# Reading the interface of an RNase H minibinder

A tyrosine sits in a surface loop of our target, a bacterial RNase H type-1 domain-containing protein. Charged side chains flank it, and a patch rich in asparagine and glutamine lies further along the site. Facing this surface is an 83-residue helical minibinder.

Target sequence: MTRFSTLVLHIDGSVEGNPGPGAIGVVIEDGHGTPVEAWGEAIGHCTNNQAEYQALLAALRKARRLGAKHVTVRSDSQLLVRQFLGEYKVRDAKLKPLHEEARRLARVFDSFEIVHIPRELNRAADRLANRARLAQS

Starting binder: SEKIQRDFLEELRNIRTEQDALDAIEMLEAAADLPAAEEGQEIAAKALKRLAGKSLKKKAAKLISYHEKNGPEFFALVKKILQ

Each trial makes one edit to the best design so far and is judged against it. All structures and outcomes here are predictions, with no measured affinities behind them.

## Around the target's tyrosine

Trial 1 makes L34V, in a binder loop where leucine rests against target Y88. The result is a large predicted loss. The variant cannot be placed on the target with confidence, so the reason is uncertain, but the shorter valine may fail to reach the ring.

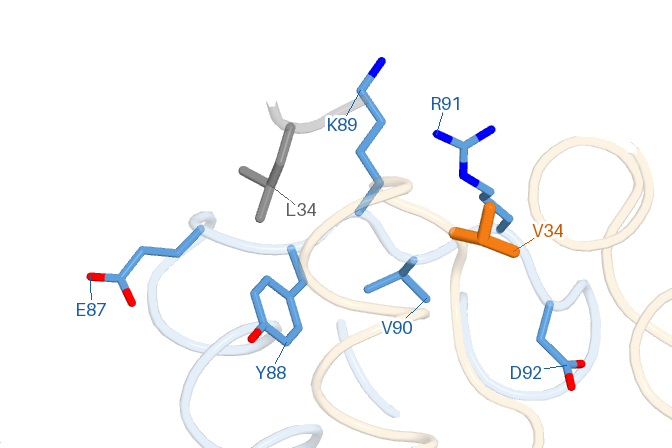
L34V laid onto the earlier design's pose beside target Y88, K89 and R91, with the old side chain gray, the new one orange and target residues blue. Each close-up shows one of several predicted models, with close polar atoms joined by dashes; some don't hold up in repeat predictions, and the text doesn't count them.

Trial 2, M27Y, changes a methionine in binder helix 2 that also leans on target Y88. Predicted affinity is essentially unchanged, so methionine stays. The tyrosine touches target Q78, L79 and Y88 and hydrogen bonds to the last, but binder A30 loses its Y88 contact and a backbone hydrogen bond to target R91 disappears. The changes may cancel.

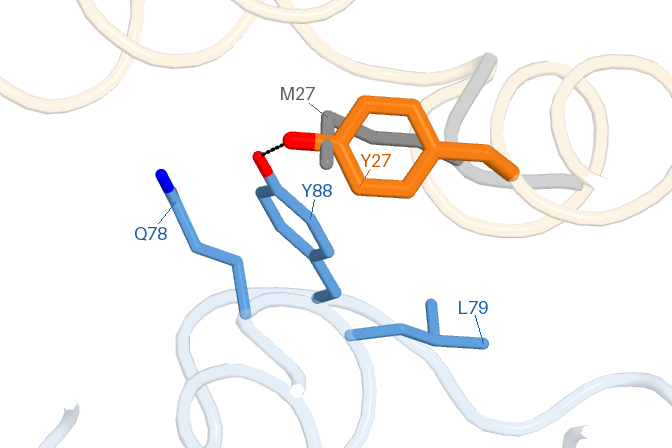
M27Y with target Q78, L79 and Y88.

Trial 3 is F8H in binder helix 1, where phenylalanine only grazes target Q78 and Y88. It underperforms in silico and yields no reliable pose. So marginal a contact explains little; perhaps the phenylalanine supports the binder's own packing better than the more polar histidine can.

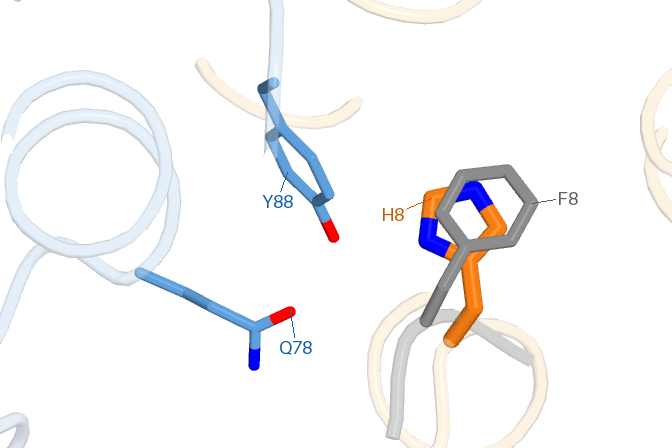
F8H laid onto the earlier design's pose, near target Q78 and Y88.

## Facing the target's polar helices

Trial 4 reverses a charge in binder helix 2 with D23K, at an aspartate that hardly reaches target N48. The edit is expected to enhance affinity greatly and is carried forward. Lysine lies against N48, and new hydrogen bonds form to target Q78 and G17, though one to target N49 is lost. Its longer reach may seat the binder better, outweighing the like charge of nearby target R119.

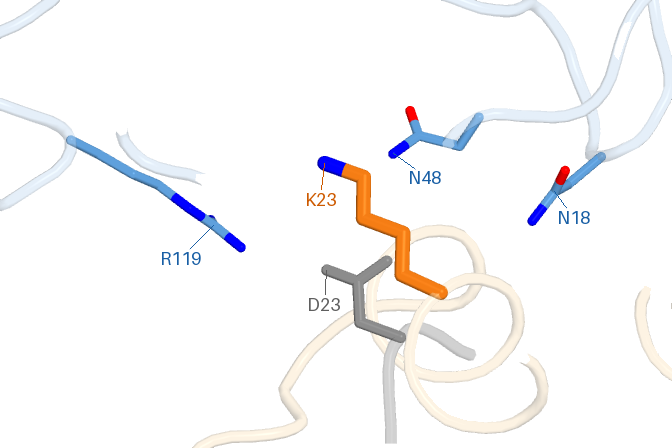
D23K with target N18, N48 and R119.

Trial 5, E11D, shortens a glutamate in binder helix 1 that hydrogen bonds to target Q78. It brings a large predicted loss. The aspartate pairs with target R82 instead, and the backbone of binder D7 and F8 also lets go of Q78. A salt bridge apparently cannot replace the network that the longer side chain supports.

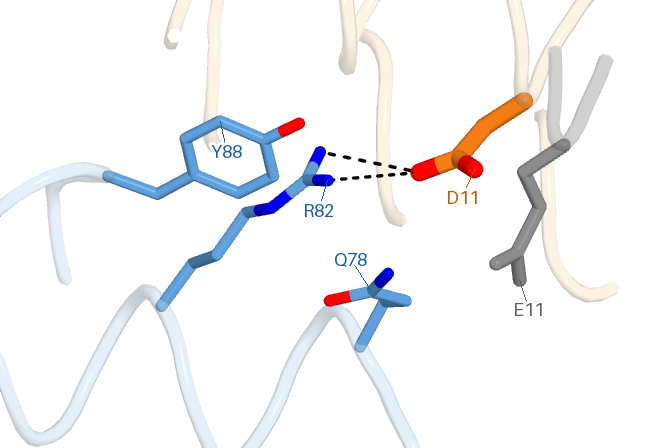
E11D with target Q78, R82 and Y88.

## The target's charged loop and its surroundings

Trial 6 makes A30E in binder helix 2. The alanine sits against target Y88, with its backbone hydrogen bonded to that of target K89. The variant underperforms in silico. Glutamate finds hydrogen bonds to target Q83 and the backbone of R91 and D92, but it approaches D92's negative charge, and binder M27 loses touch with Y88. Repulsion and crowding probably cost more than the new bonds return.

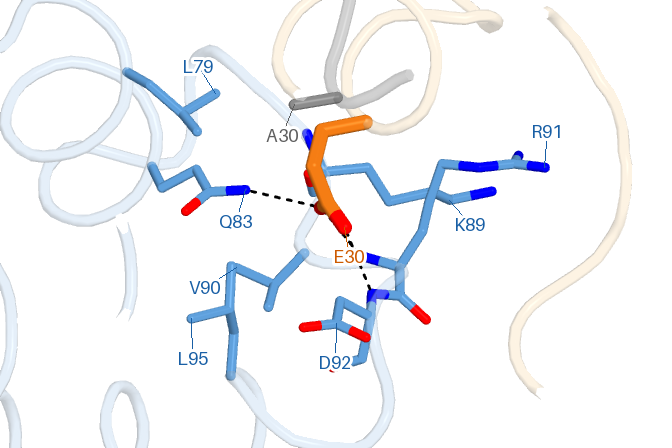
A30E with target L79, Q83, K89, R91 and D92.

Trial 7, D33Q, neutralizes a binder loop aspartate that forms salt bridges with target K89 and R91. This is expected to reduce affinity sharply. No dependable pose emerges, but a plausible reading is that these basic residues need a negative partner, which an amide cannot supply.

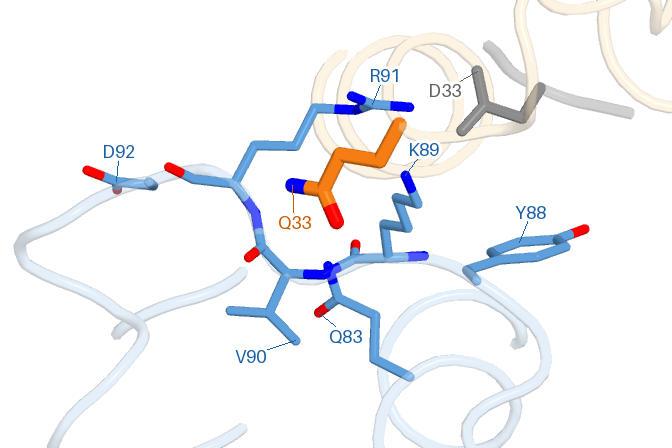
D33Q laid onto the earlier design's pose, near target Y88, K89 and R91.

Trial 8 is E29W in binder helix 2, where glutamate lies along target R91 and makes a backbone hydrogen bond to it. The variant outperforms in silico and becomes the best design so far. Tryptophan keeps those contacts and extends to target D92, while binder E26 regains its bond to target N49 and binder Y66 gains one to target K94. Some hydrogen bonds to target N18 and T47 go, but a broad ring against arginine may more than compensate.

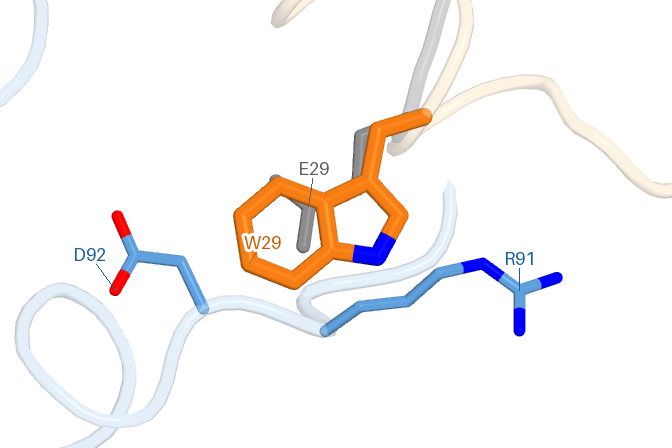
E29W with target R91 and D92.

Trial 9 makes G71D, at a binder loop glycine with no lasting target contact. It gives a predicted gain and is kept. The aspartate has no stable partner on the target either, so contacts do not explain the result. It might stiffen the loop or attract the target's basic residues from a distance.

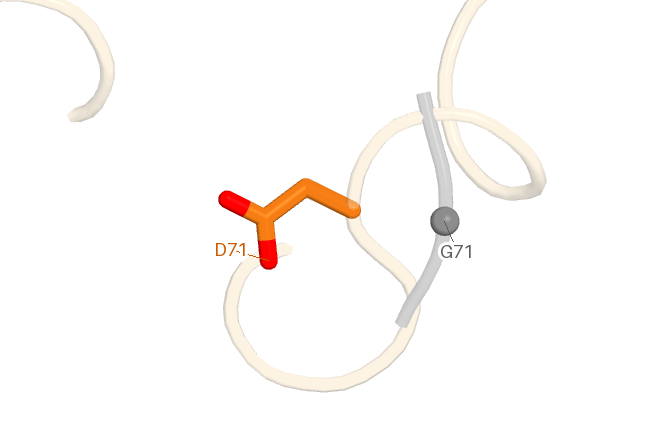
G71D, with no target residue close enough to draw.

Trial 10, A32L, enlarges a binder loop alanine that just brushes target R91. The outcome is a predicted loss. Leucine now presses on R91 and binder E73 forms a salt bridge with it, but binder L63 parts from target P19. Extra contact on one side may come at the expense of the fit on the other.

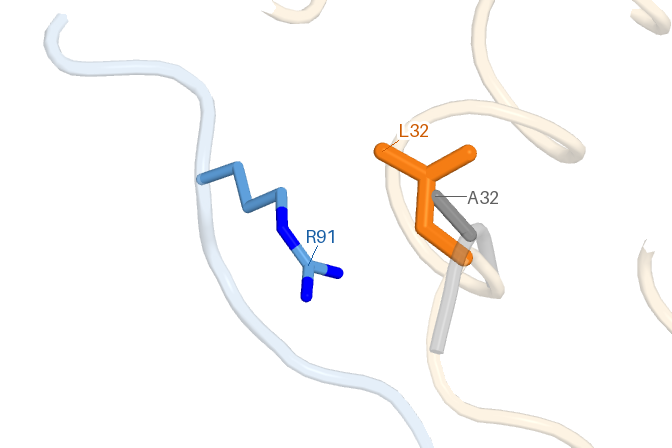
A32L with target R91.

## The asparagine patch and the flanks of the site

Trial 11 makes E26V in binder helix 2. This glutamate hydrogen bonds to target N18 and N49, close to the like charge of target D92. The edit is expected to reduce affinity. Valine only skims target N49 and L79, and binder L63 and Y66 lose packing against target P19 and Q50, respectively. The likely problem is that valine's side chain offers the amides no hydrogen bond.

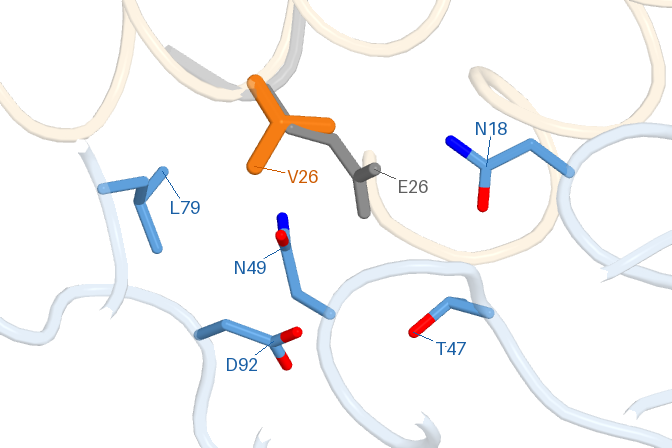
E26V with target N18, N49, L79 and D92.

Trial 12 replaces the same asparagine-bonding glutamate with threonine, E26T. It performs about equally in silico, and glutamate stays. Threonine is shaped much like valine but has a hydroxyl, and it retains the hydrogen bond to target N49. This suggests that polarity matters more here than charge.

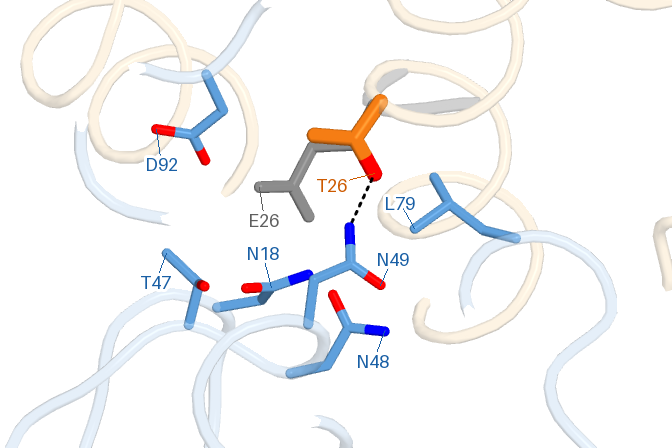
E26T with target N18, T47, N49 and D92.

Trial 13, K3T, removes a positive charge in binder helix 1 that sits near target R82. Predicted affinity holds level, so the edit is not kept. Threonine makes only glancing contact with R82, and any repulsion felt by the flexible lysine probably costs little.

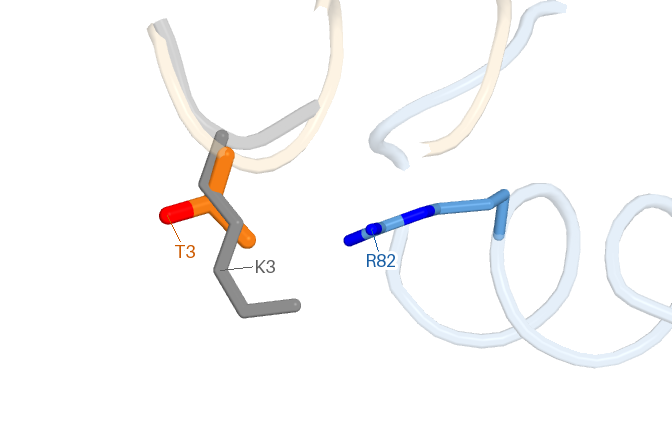
K3T with target R82.

Trial 14 is L22S in binder helix 2, where leucine covers target N18. The variant underperforms badly in silico. Serine keeps no consistent contact with the target, suggesting that even a polar residue like asparagine can favor a sizable nonpolar neighbor.

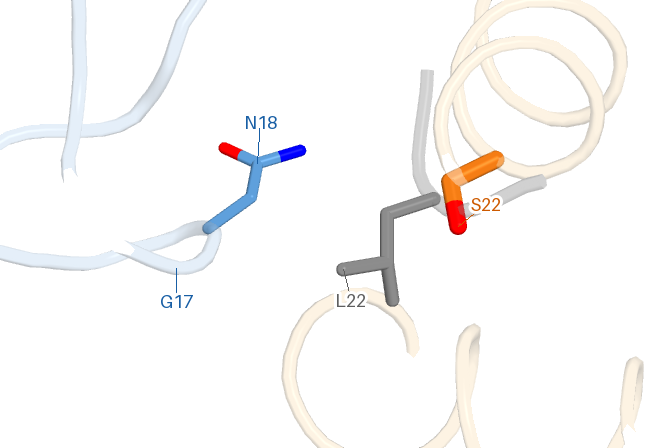
L22S with target G17 and N18.

Trial 15 makes Y66A in binder helix 4. The tyrosine nestles among target P19, T47, Q50 and K94, with a hydrogen bond to Q50 and a backbone one to K94. The predicted loss is large. Alanine holds none of these contacts, and binder L63 slips off P19, so the ring seems to anchor this flank.

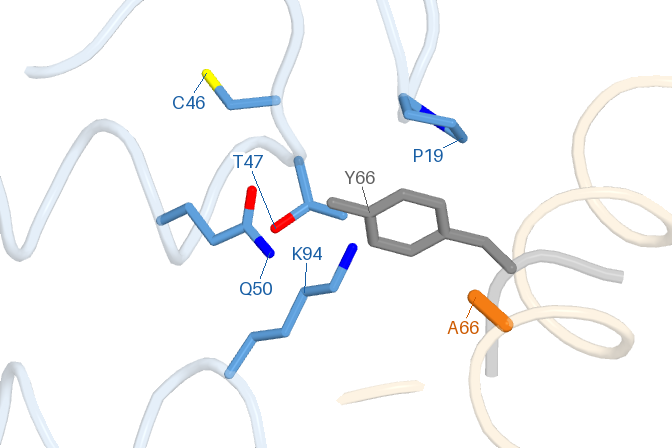
Y66A with target P19, T47, Q50 and K94.

Trial 16, E26I, returns to the binder glutamate that bonds to target N18 and N49. It is expected to reduce affinity greatly. Like valine, isoleucine scarcely meets target N49 and L79, and the same packing at target P19 and Q50 is lost. Missing polarity again fits, though the contacts do not show why isoleucine fares worse than valine.

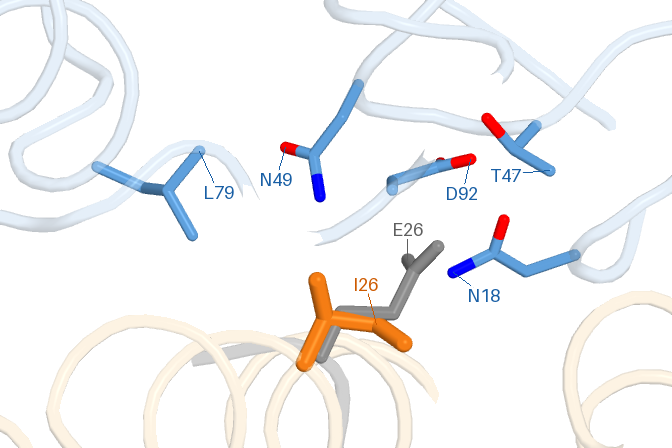
E26I with target N18, N49, L79 and D92.

Trial 17, Y66R, swaps the binder ring lying on target P19, T47, Q50 and K94 for a long, charged side chain. This brings a predicted loss, milder than with alanine. Arginine merely brushes T47, and binder L22 and E26 lose their hold on target N18. Length alone appears to be a poor substitute for a flat ring with a hydroxyl.

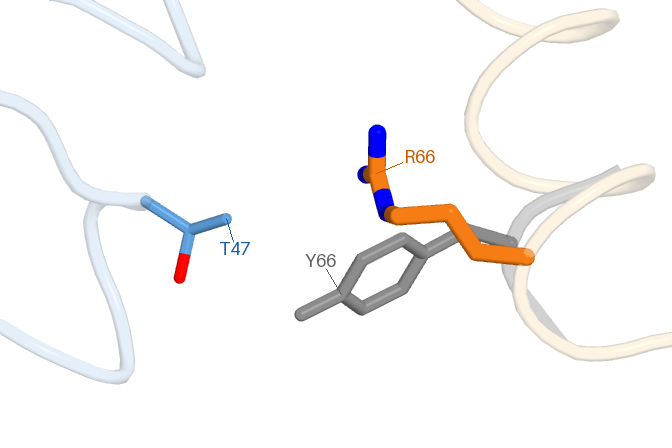
Y66R with the old binder laid onto the new pose, beside target T47.

## Where binder helix 2 meets the tyrosine

Trial 18 makes A31L, at a binder alanine tucked against target Y88. It underperforms by a wide margin in silico. Leucine still touches Y88 and binder I4 joins it, but binder D7 loses its backbone hydrogen bond to target Q78. The added bulk may shift helix 1 out of place.

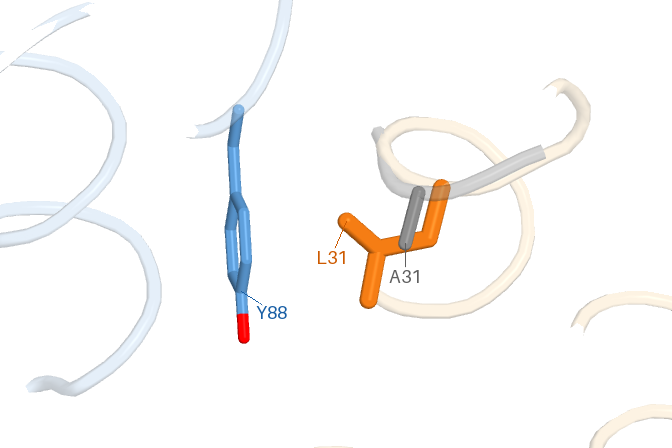
A31L with target Y88.

## The whole interface

The best design overall is that of trial 9, carrying D23K, E29W and G71D. It shows a large predicted gain over the start, and its interface is modelled with confidence.

Final binder: SEKIQRDFLEELRNIRTEQDALKAIEMLWAAADLPAAEEGQEIAAKALKRLAGKSLKKKAAKLISYHEKNDPEFFALVKKILQ

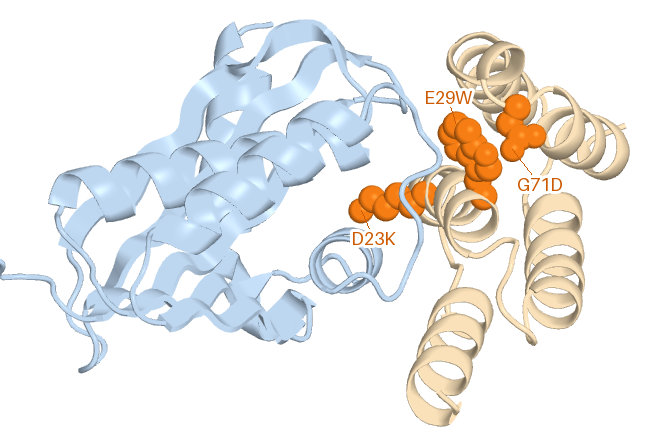
The final complex, with the target pale blue, the binder pale orange and the side chains from D23K, E29W and G71D as orange spheres.

Around target Y88, the predictions favor a close nonpolar fit: leucine at binder position 34, small alanines at 30 and 31, and methionine or tyrosine at 27. For the target's K89 and R91 loop, they favor a negative charge at binder position 33 and tryptophan at 29.

Across the polar part of the site, they favor a binder with full-length glutamate at 11, leucine at 22, lysine at 23, a hydrogen-bonding glutamate or threonine at 26, and tyrosine at 66. Binder F8 and D71 are also preferred, for reasons the contacts leave open, while position 3 accepts lysine or threonine.

The predictions argue against shortening binder residues 11, 22, 34 or 66, neutralizing 33, putting a nonpolar side chain at 26, or adding bulk at 30 through 32, even where that bulk creates new contacts.